# Reading the interface between a minibinder and a zeta toxin domain protein

A lone tryptophan sits on a strand of this binding site, part of a surface rich in phenylalanines that also carries several acidic side chains. The target is a bacterial zeta toxin domain-containing protein, and the binder is a helical miniprotein of 65 residues. All structures and binding effects described here are inferred by computation, not measured.

Target sequence: MPTCWIFAGPNGAGKTTFAEDFLSNVPDCSCFLNADSIAQELSSEAPDRKPLTSVGRLFFDQMDQCTKNRKNFAFETTLSGQSTVKRVERLQGEGWYVLLIYLALPSVEMSILRVAERVEHGGHNIPKSVIERRFPRSLQNLFKVFSHRVNHCFCFMNHGKKPELIFEQDRSVRSIIHRDYYQVLLEEALL

Starting binder sequence: MKFEEALGLLIEYHEQGDEESMRKVVQKLSPFHEIFIFFFFRQNPQSSGALETFIKLIREREDAN

Predicted starting complex, target first:
């Protein structure tokens, strides 16, 4: 069964590190698509608009190539836009199993701090206003849309040394594991 | 411990009714183990009893801290 892994969460949540460590334990996933610039573009684009950047074009071409060849693949996103919904639906219609691994932070302030630390170590900067806009929107999209749309969803709190499972969801069946963290995320999503 | 070993122990201990041994396995799991174990149980309906116990034990682990 061809499988697509989506690693999602706010800026600074550690998506890339988690995805790299996780995928080293998945023997049949040879295609990991780096999505930092693509996540920004997906959150801002109209549904049918072609990507305008060379990085955005490359990402979509690689995803289409993996889909055509039925290779397992993974990509990252902030989940702050809804253009990925159409991609998920298309993959599922083509027989793909889509898993979402969401790495959460307990506050927008922590997302801002984590990005600032990344910049101090030579990483990519993201303006504070962009982080503040994406943070609640990403959680709203998780709770209202993507957790129900994907085949399987995992949500971890990634604010400490190790991720802690908040909830697991199999299509429509959600199992809440960590009640206090779950409530924190609902509040941060303004729900 | 590899995911396959952890999963095998959980299934075997559940069949034996040995919930305490299952609890010890759960305490050692990484996030990667949890993802693969949930995925396996959700794909195998005959494991529904083991899955229910697994969820209970993970909740207990999280409630303890």
């Amino acid at each position: 069964m061809p499988t697509c892994w989506i690693f999602a969460g706010p800026n600074g949540a550690g998506k890339t590190t988690f995805a790299e460590d996780f995928l080293s334990n998945v023997p049949d996933c040879s295609c990991f698509l780096n999505a930092d610039s693509i996540a920004q573009e997906l959150s801002s684009e109209a549904p049918d608009r072609k990507p305008l950047t060379s990085v955005g074009r490359l990402f979509f071409d690689q995803m289409d190539q993996c889909t055509k060849n039925r290779k397992n693949f993974a990509f990252e996103t902030t989940l702050s836009g809804q253009s990925t919904v159409k991609r998920v639906e298309r993959l599922q219609g083509e027989g793909w199993y889509v898993l979402l691994i969401y790495l959460a932070l307990p506050s927008v302030e922590m997302s801002i701090l984590r990005v600032a630390e990344r910049v101090e170590h030579g990483g990519h900067n993201i303006p504070k206003s962009v982080i503040e806009r994406r943070f609640p929107r990403s959680l709203q999209n998780l709770f209202k849309v993507f957790s129900h749309r994907v085949n399987h969803c995992f949500c971890f709190m990634n604010h400490g040394k190790k991720p802690e499972l908040i909830f697991e969801q199999d299509r429509s069946v959600r199992s809440i594991i960590h009640r206090d963290y779950y409530q924190v995320l609902l509040e941060e999503a303004l729900l | 411990m590899k995911f396959e070993e952890a999963l095998g122990l959980l299934i075997e201990y559940h069949e034996q009714g040995d919930e305490e041994s299952m609890r010890k396995v759960v305490q050692k799991l990484s996030p990667f183990h949890e993802i693969f174990i949930f995925f396996f149980f959700r794909q195998n309906p005959q494991s529904s009893g083991a899955l229910e116990t697994f969820i209970k034990l993970i909740r207990e682990r999280e409630d303890a801290n």

The binder's third helix lays Pro31, Phe32, Ile35, Phe36, Phe38 and Phe39 against the target's aromatic surface, while its Arg42 pairs with target Glu168. The fourth helix meets the target loop containing Ile177 and His178. Each variant makes one mutation in the parent sequence, meaning the best binder so far.

## 1. I55L

The binder with I55L is predicted to underperform the parent sequence by a wide margin. Ile55, on the binder's fourth helix, only grazes target Ser175 and Ile177, yet with leucine the binder cannot be placed reliably. Such light contacts do not explain the loss, though isoleucine's shape may matter to the binder's own packing. Ile55 stays.

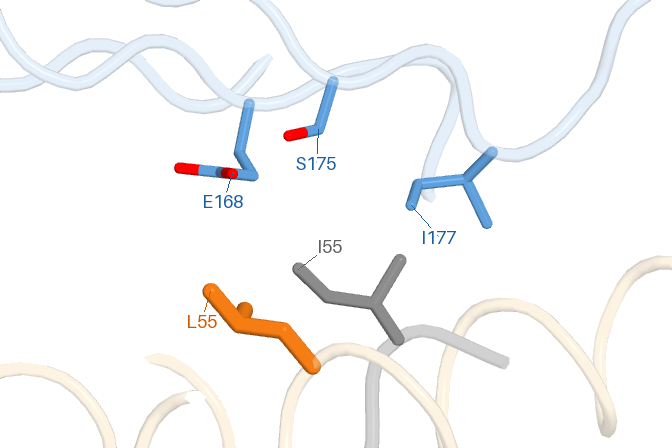
I55L near target Glu168, Ser175 and Ile177, with the old side chain in gray, the new one in orange and target residues in blue. Throughout, dashed lines are the polar contacts of just the one model drawn; a bond that most other predictions lack is treated as absent in the text.

## 2. F32Q

With F32Q in place, the binder is expected to bind about as well as before. Phe32, on the third helix, rests against target Phe18, Asp21 and Phe22. Glutamine keeps the Phe22 contact and hydrogen-bonds to Asp21, while the backbone of binder Leu29 gains a hydrogen bond to target Lys162. These polar contacts may offset the lost ring, but the mutation is not adopted.

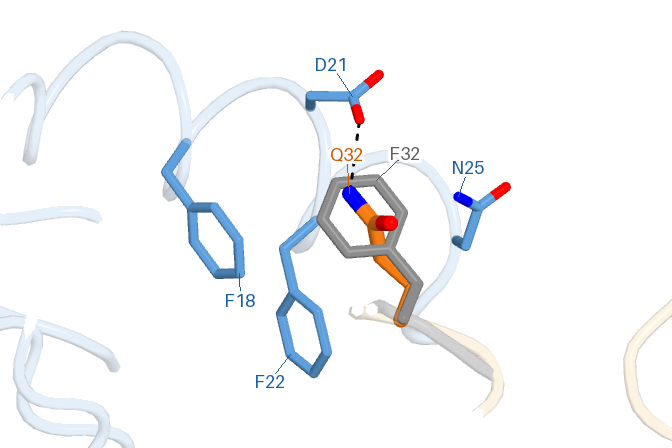
F32Q beside target Phe18, Asp21, Phe22 and Asn25.

## 3. F38I

The computed verdict on F38I is that it harms binding. Binder Phe38 lies against target Phe154, Leu165 and Glu168, all on strands. Isoleucine loses Leu165, and nearby, binder Ile35 loses target Trp5. A side chain that branches right beside the backbone may sit awkwardly here, and Phe38 is retained.

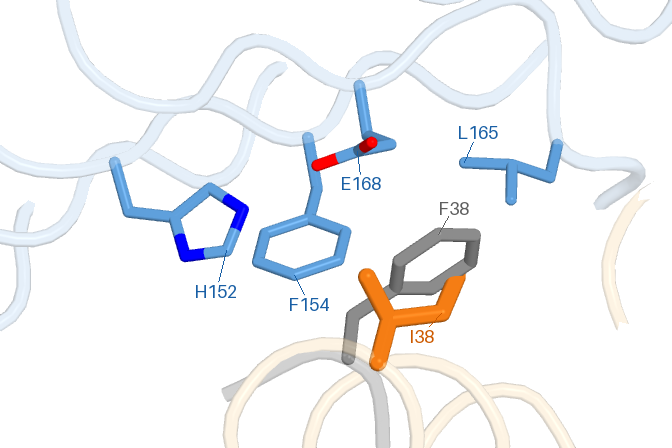
F38I with target His152, Phe154, Leu165 and Glu168.

## 4. F32M

Should F32M be adopted, the target is predicted to be held about equally tightly. Methionine keeps target Phe22 but gives up Phe18 and Asp21. Binder Ile35 again loses target Trp5, which suggests that this contact alone counts for little. The parent sequence is unchanged.

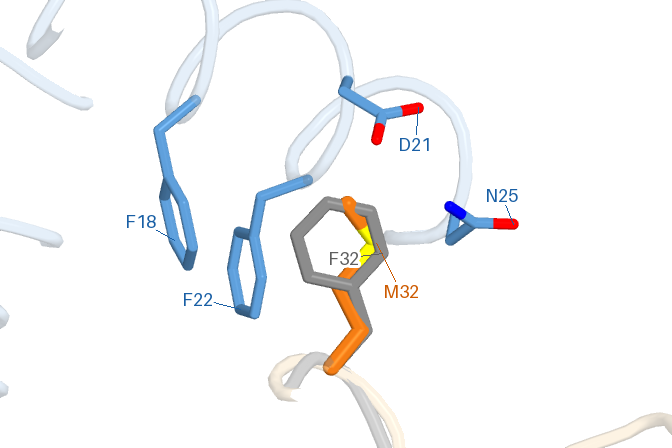
F32M next to target Phe18, Asp21, Phe22 and Asn25.

## 5. F32Y

Within the binder, F32Y leaves the modelled affinity essentially unaltered. Tyrosine stays against target Phe22 and exchanges Phe18 and Asp21 for Asn25. Quite different side chains all reach Phe22, which may be most of what this position needs to do. Phe32 remains.

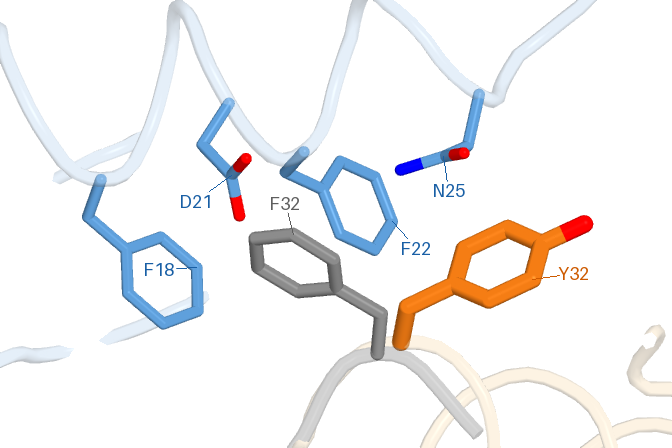
F32Y alongside target Phe18, Asp21, Phe22 and Asn25.

## 6. Y13L

Y13L probably leaves the binder holding the target just as tightly, according to the prediction. Position 13 is on the binder's first helix, where neither tyrosine nor leucine makes a lasting contact with the target. That fits a neutral result, and the mutation is not carried forward.

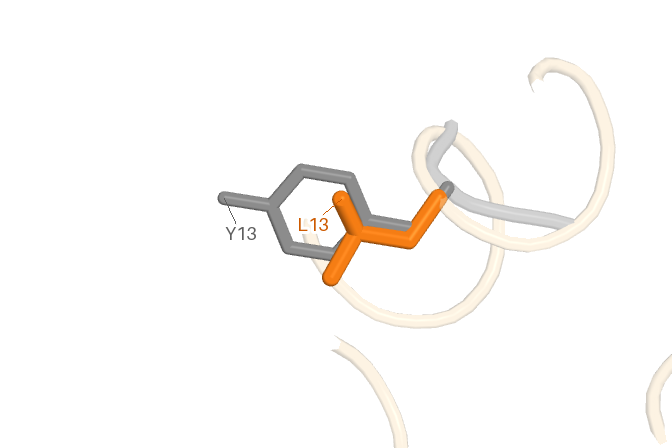
Y13L, with no target residue close enough to be drawn.

## 7. R42K

The R42K binder falls far short of the parent sequence in predicted binding. Binder Arg42 does several jobs on the target: it leans on His152 and Asp170, forms a salt bridge with Glu168 and hydrogen-bonds to Ser175. With lysine, no dependable bound arrangement emerges.

Lysine keeps the positive charge, so charge alone appears insufficient. Arginine's flat guanidinium group can donate hydrogen bonds to well-separated partners, which lysine's single amine does less readily. Arg42 stays.

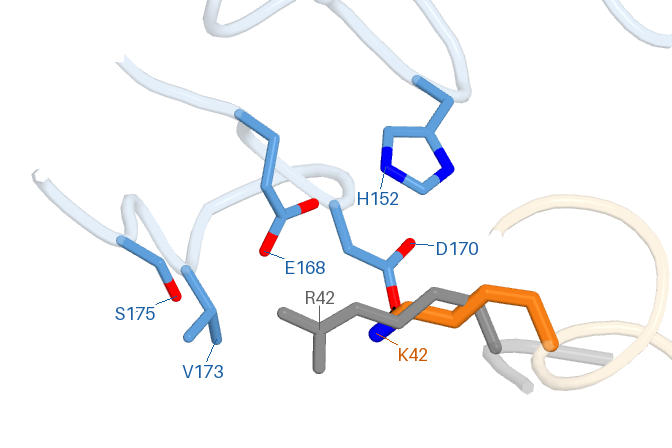
R42K among target His152, Glu168, Asp170, Val173 and Ser175.

## 8. I58L

With I58L in place, the binder is predicted to bind the target better. On the fourth helix, Ile58 sits against target Ile177, whereas leucine only brushes Ile177 and Leu165. Elsewhere, binder Phe32 shifts from target Asp21 to Asn25, and binder Gln43 loses its hydrogen bond to target Tyr97.

These contacts do not account for the gain, although leucine's greater preference for helices could contribute. I58L becomes part of the parent sequence.

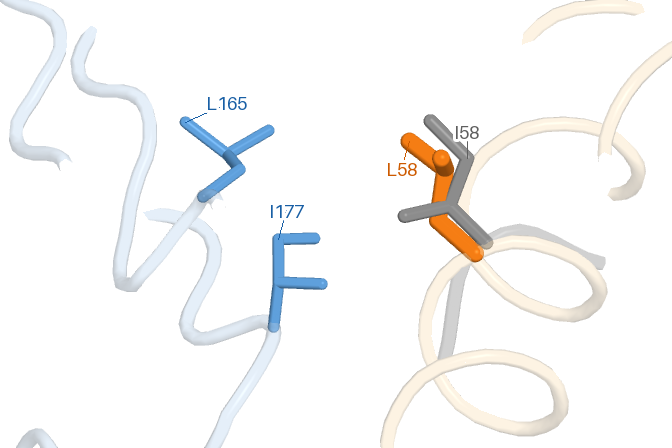
I58L near target Leu165 and Ile177.

## 9. E62A

In the calculations, E62A comes out as beneficial. Glu62, on the binder's fourth helix, touches target His178 but also brings its negative charge close to target Glu164. Alanine preserves the His178 contact without the charge, so relief of repulsion is the likely explanation. The parent sequence now carries I58L+E62A.

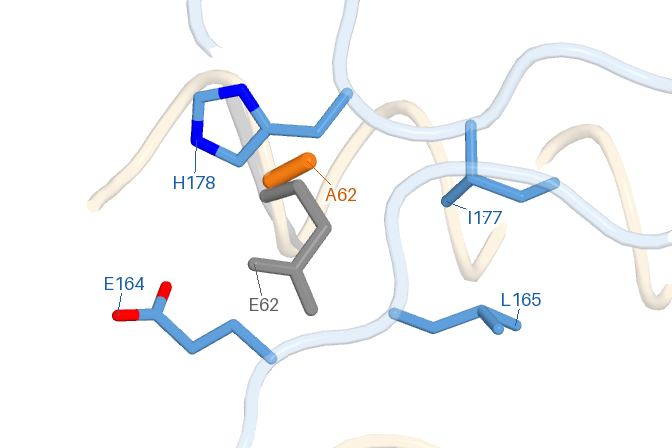
E62A with target Glu164, Leu165, Ile177 and His178.

## 10. R42Y

If R42Y is adopted, the target is expected to be held more weakly. Tyrosine still meets target His152 and Asp170, and it both touches and hydrogen-bonds to Glu168. However, the salt bridge and the bond to target Ser175 are gone. A neutral ring seems to replace only part of what arginine offers, so Arg42 is kept.

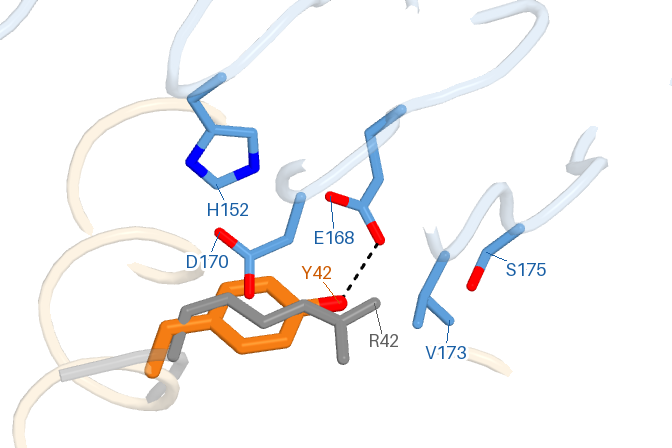
R42Y amid target His152, Glu168, Asp170, Val173 and Ser175.

## 11. I35L

The I35L mutation decreases the binder's computed affinity. In the parent sequence, Ile35 on the third helix nestles among target Phe22, Ile101, Phe154 and Phe156. Leucine gains target Trp5 but loses Phe156, and binder Pro31 loses target Phe18. Because the two side chains are the same size, the difference probably lies in where they branch. Ile35 remains.

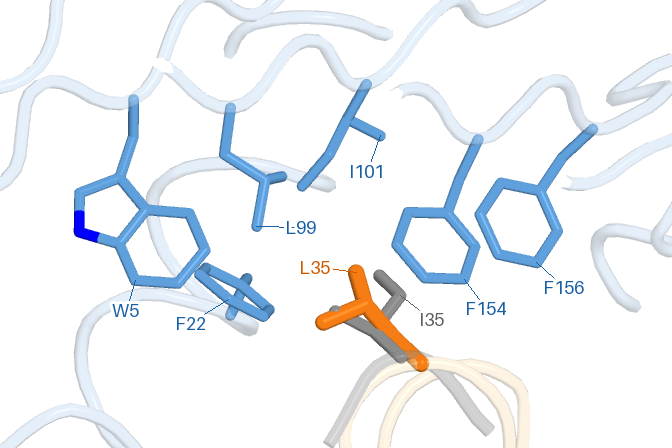
I35L among target Trp5, Phe22, Leu99, Ile101, Phe154 and Phe156.

## 12. P31A

P31A is predicted to leave binding about as tight as before. At this position on the third helix, alanine touches the same target residues as proline: Phe18, Phe156 and Pro163. A small nonpolar side chain appears to be enough, with or without the ring. The parent sequence keeps Pro31.

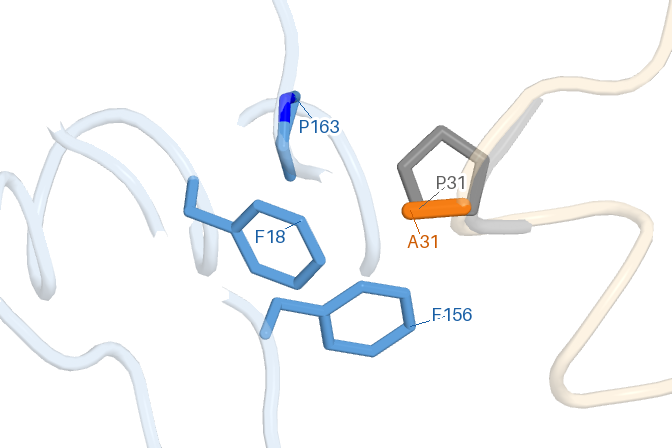
P31A beside target Phe18, Phe156 and Pro163.

## 13. I35V

The binder with I35V roughly matches the parent sequence in modelled binding. Valine exchanges target Ile101 for Trp5 while keeping Phe22, Phe154 and Phe156, and binder Phe32 gains target Val26. Like isoleucine and unlike leucine, valine branches at the beta carbon and retains Phe156, supporting the idea that shape matters here. The mutation is not taken up.

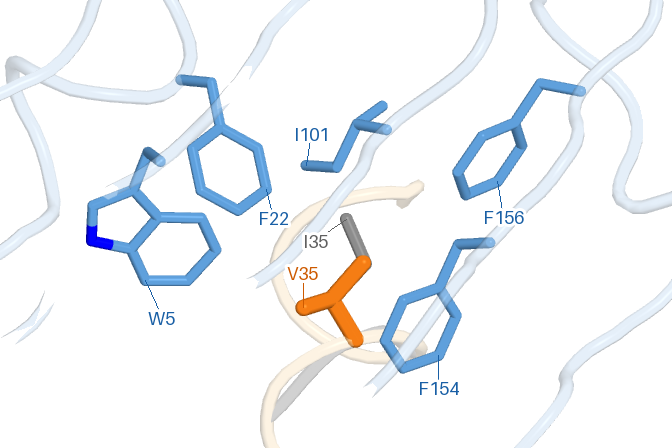
I35V with target Trp5, Phe22, Ile101, Phe154 and Phe156.

## 14. F38Y

With F38Y in place, predicted binding is far worse. Tyrosine hydrogen-bonds to target Glu168 and trades Leu165 for His152. Meanwhile, binder Arg42 loses its salt bridge to Glu168 and its contact with target Asp170, and binder Phe39 moves from target Tyr97 to Leu99, His152 and Phe154.

The added hydroxyl may compete with Arg42 for Glu168, in which case the new hydrogen bond displaces something more valuable. Phe38 stays.

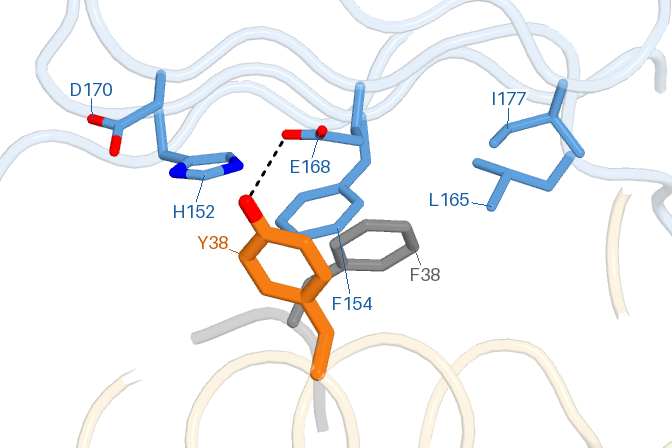
F38Y near target His152, Phe154, Leu165, Glu168, Asp170 and Ile177.

## 15. I35Y

The computed verdict on I35Y is strongly detrimental. Tyrosine keeps target Phe22 and Phe154 and reaches Leu99, but loses Ile101 and Phe156. Binder Phe36 also parts from target Phe22. The bulky, polar-tipped ring probably fits this hydrophobic pocket poorly, and Ile35 is retained.

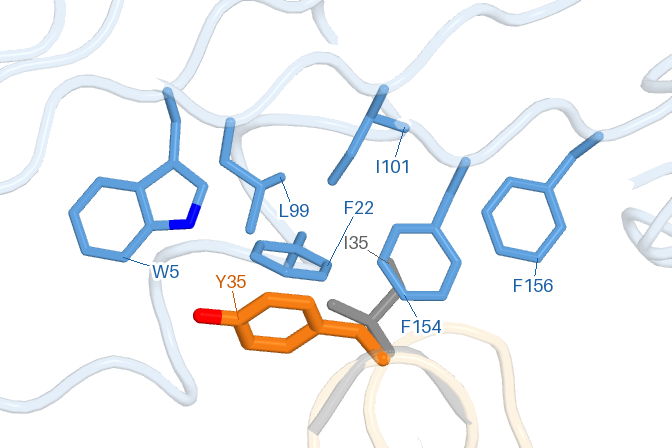
I35Y amid target Trp5, Phe22, Leu99, Ile101, Phe154 and Phe156.

## 16. F38L

Should F38L be adopted, the modelled hold on the target stays about the same. Leucine keeps target Phe154 and Glu168 and loses Leu165, just as isoleucine does, so that loss alone cannot explain F38I. Leucine's branching may suit the helix better. Binder Phe32 also regains target Phe18 and Asp21, and binder Ile35 regains target Trp5, which may compensate. The parent sequence keeps Phe38.

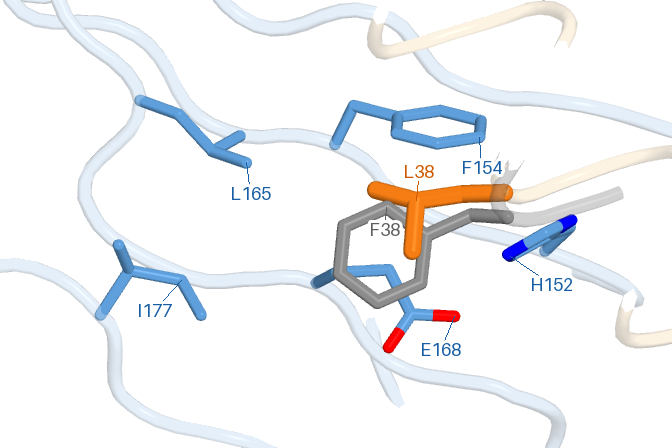
F38L beside target His152, Phe154, Leu165, Glu168 and Ile177.

## 17. S30N

S30N is expected to leave the binder gripping the target about as tightly. Neither serine nor asparagine in this binder loop keeps a consistent target contact. Nearby, binder Phe32 exchanges target Asn25 for Phe18 and Asp21, apparently to little effect. The mutation is not carried forward.

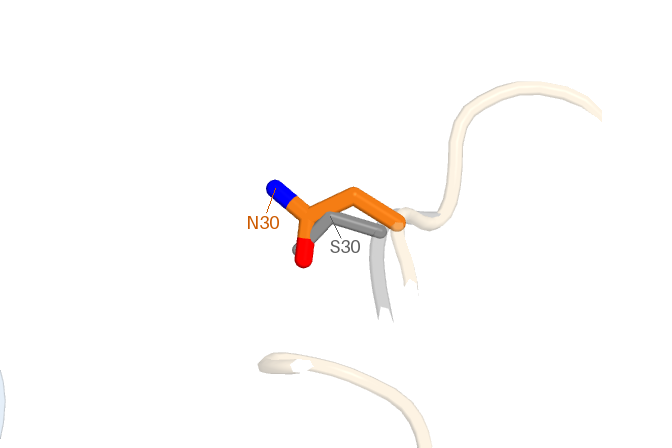
S30N, with no target residue near enough to be shown.

## The best-ranked binder and what the target wants

The best design overall is I58L+E62A, which is predicted to bind far better than the starting sequence and has a confidently modelled interface.

Final binder sequence: MKFEEALGLLIEYHEQGDEESMRKVVQKLSPFHEIFIFFFFRQNPQSSGALETFIKLLRERADAN

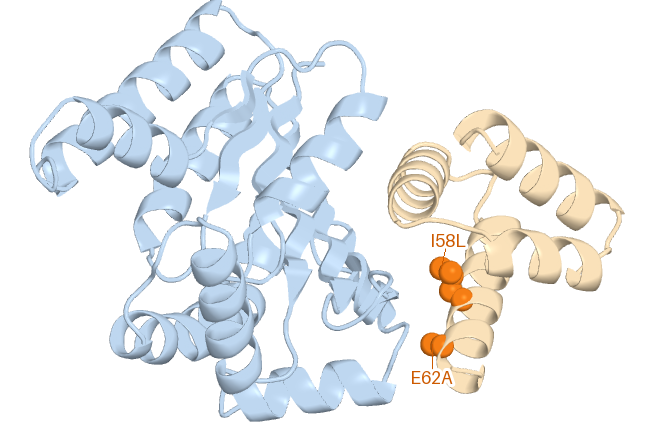
The whole final complex, with the target in pale blue, the binder in pale orange and the side chains changed by I58L+E62A as orange spheres.

The predictions favor a binder whose third helix carries the interface, combining hydrophobic packing with one well-connected charge. Binder position 35 needs a compact, beta-branched side chain, isoleucine or valine, that reaches target Phe156. Position 38 suits phenylalanine or leucine against target Phe154, and position 42 does best with arginine linking target Glu168 and Ser175. Binder Phe36 and Phe39 add aromatic contacts, though no variant tests them. Position 31 accepts proline or alanine, and position 32 tolerates varied chemistry.

On the binder's fourth helix, the predictions favor isoleucine at 55, leucine at 58 and uncharged alanine at 62, rather than a negative charge near target Glu164. They argue against leucine or tyrosine at 35, isoleucine or tyrosine at 38, and lysine or tyrosine at 42. They also warn against assuming that similar side chains are interchangeable: the same isoleucine-to-leucine mutation improves predicted binding at 58, weakens it at 35 and weakens it greatly at 55.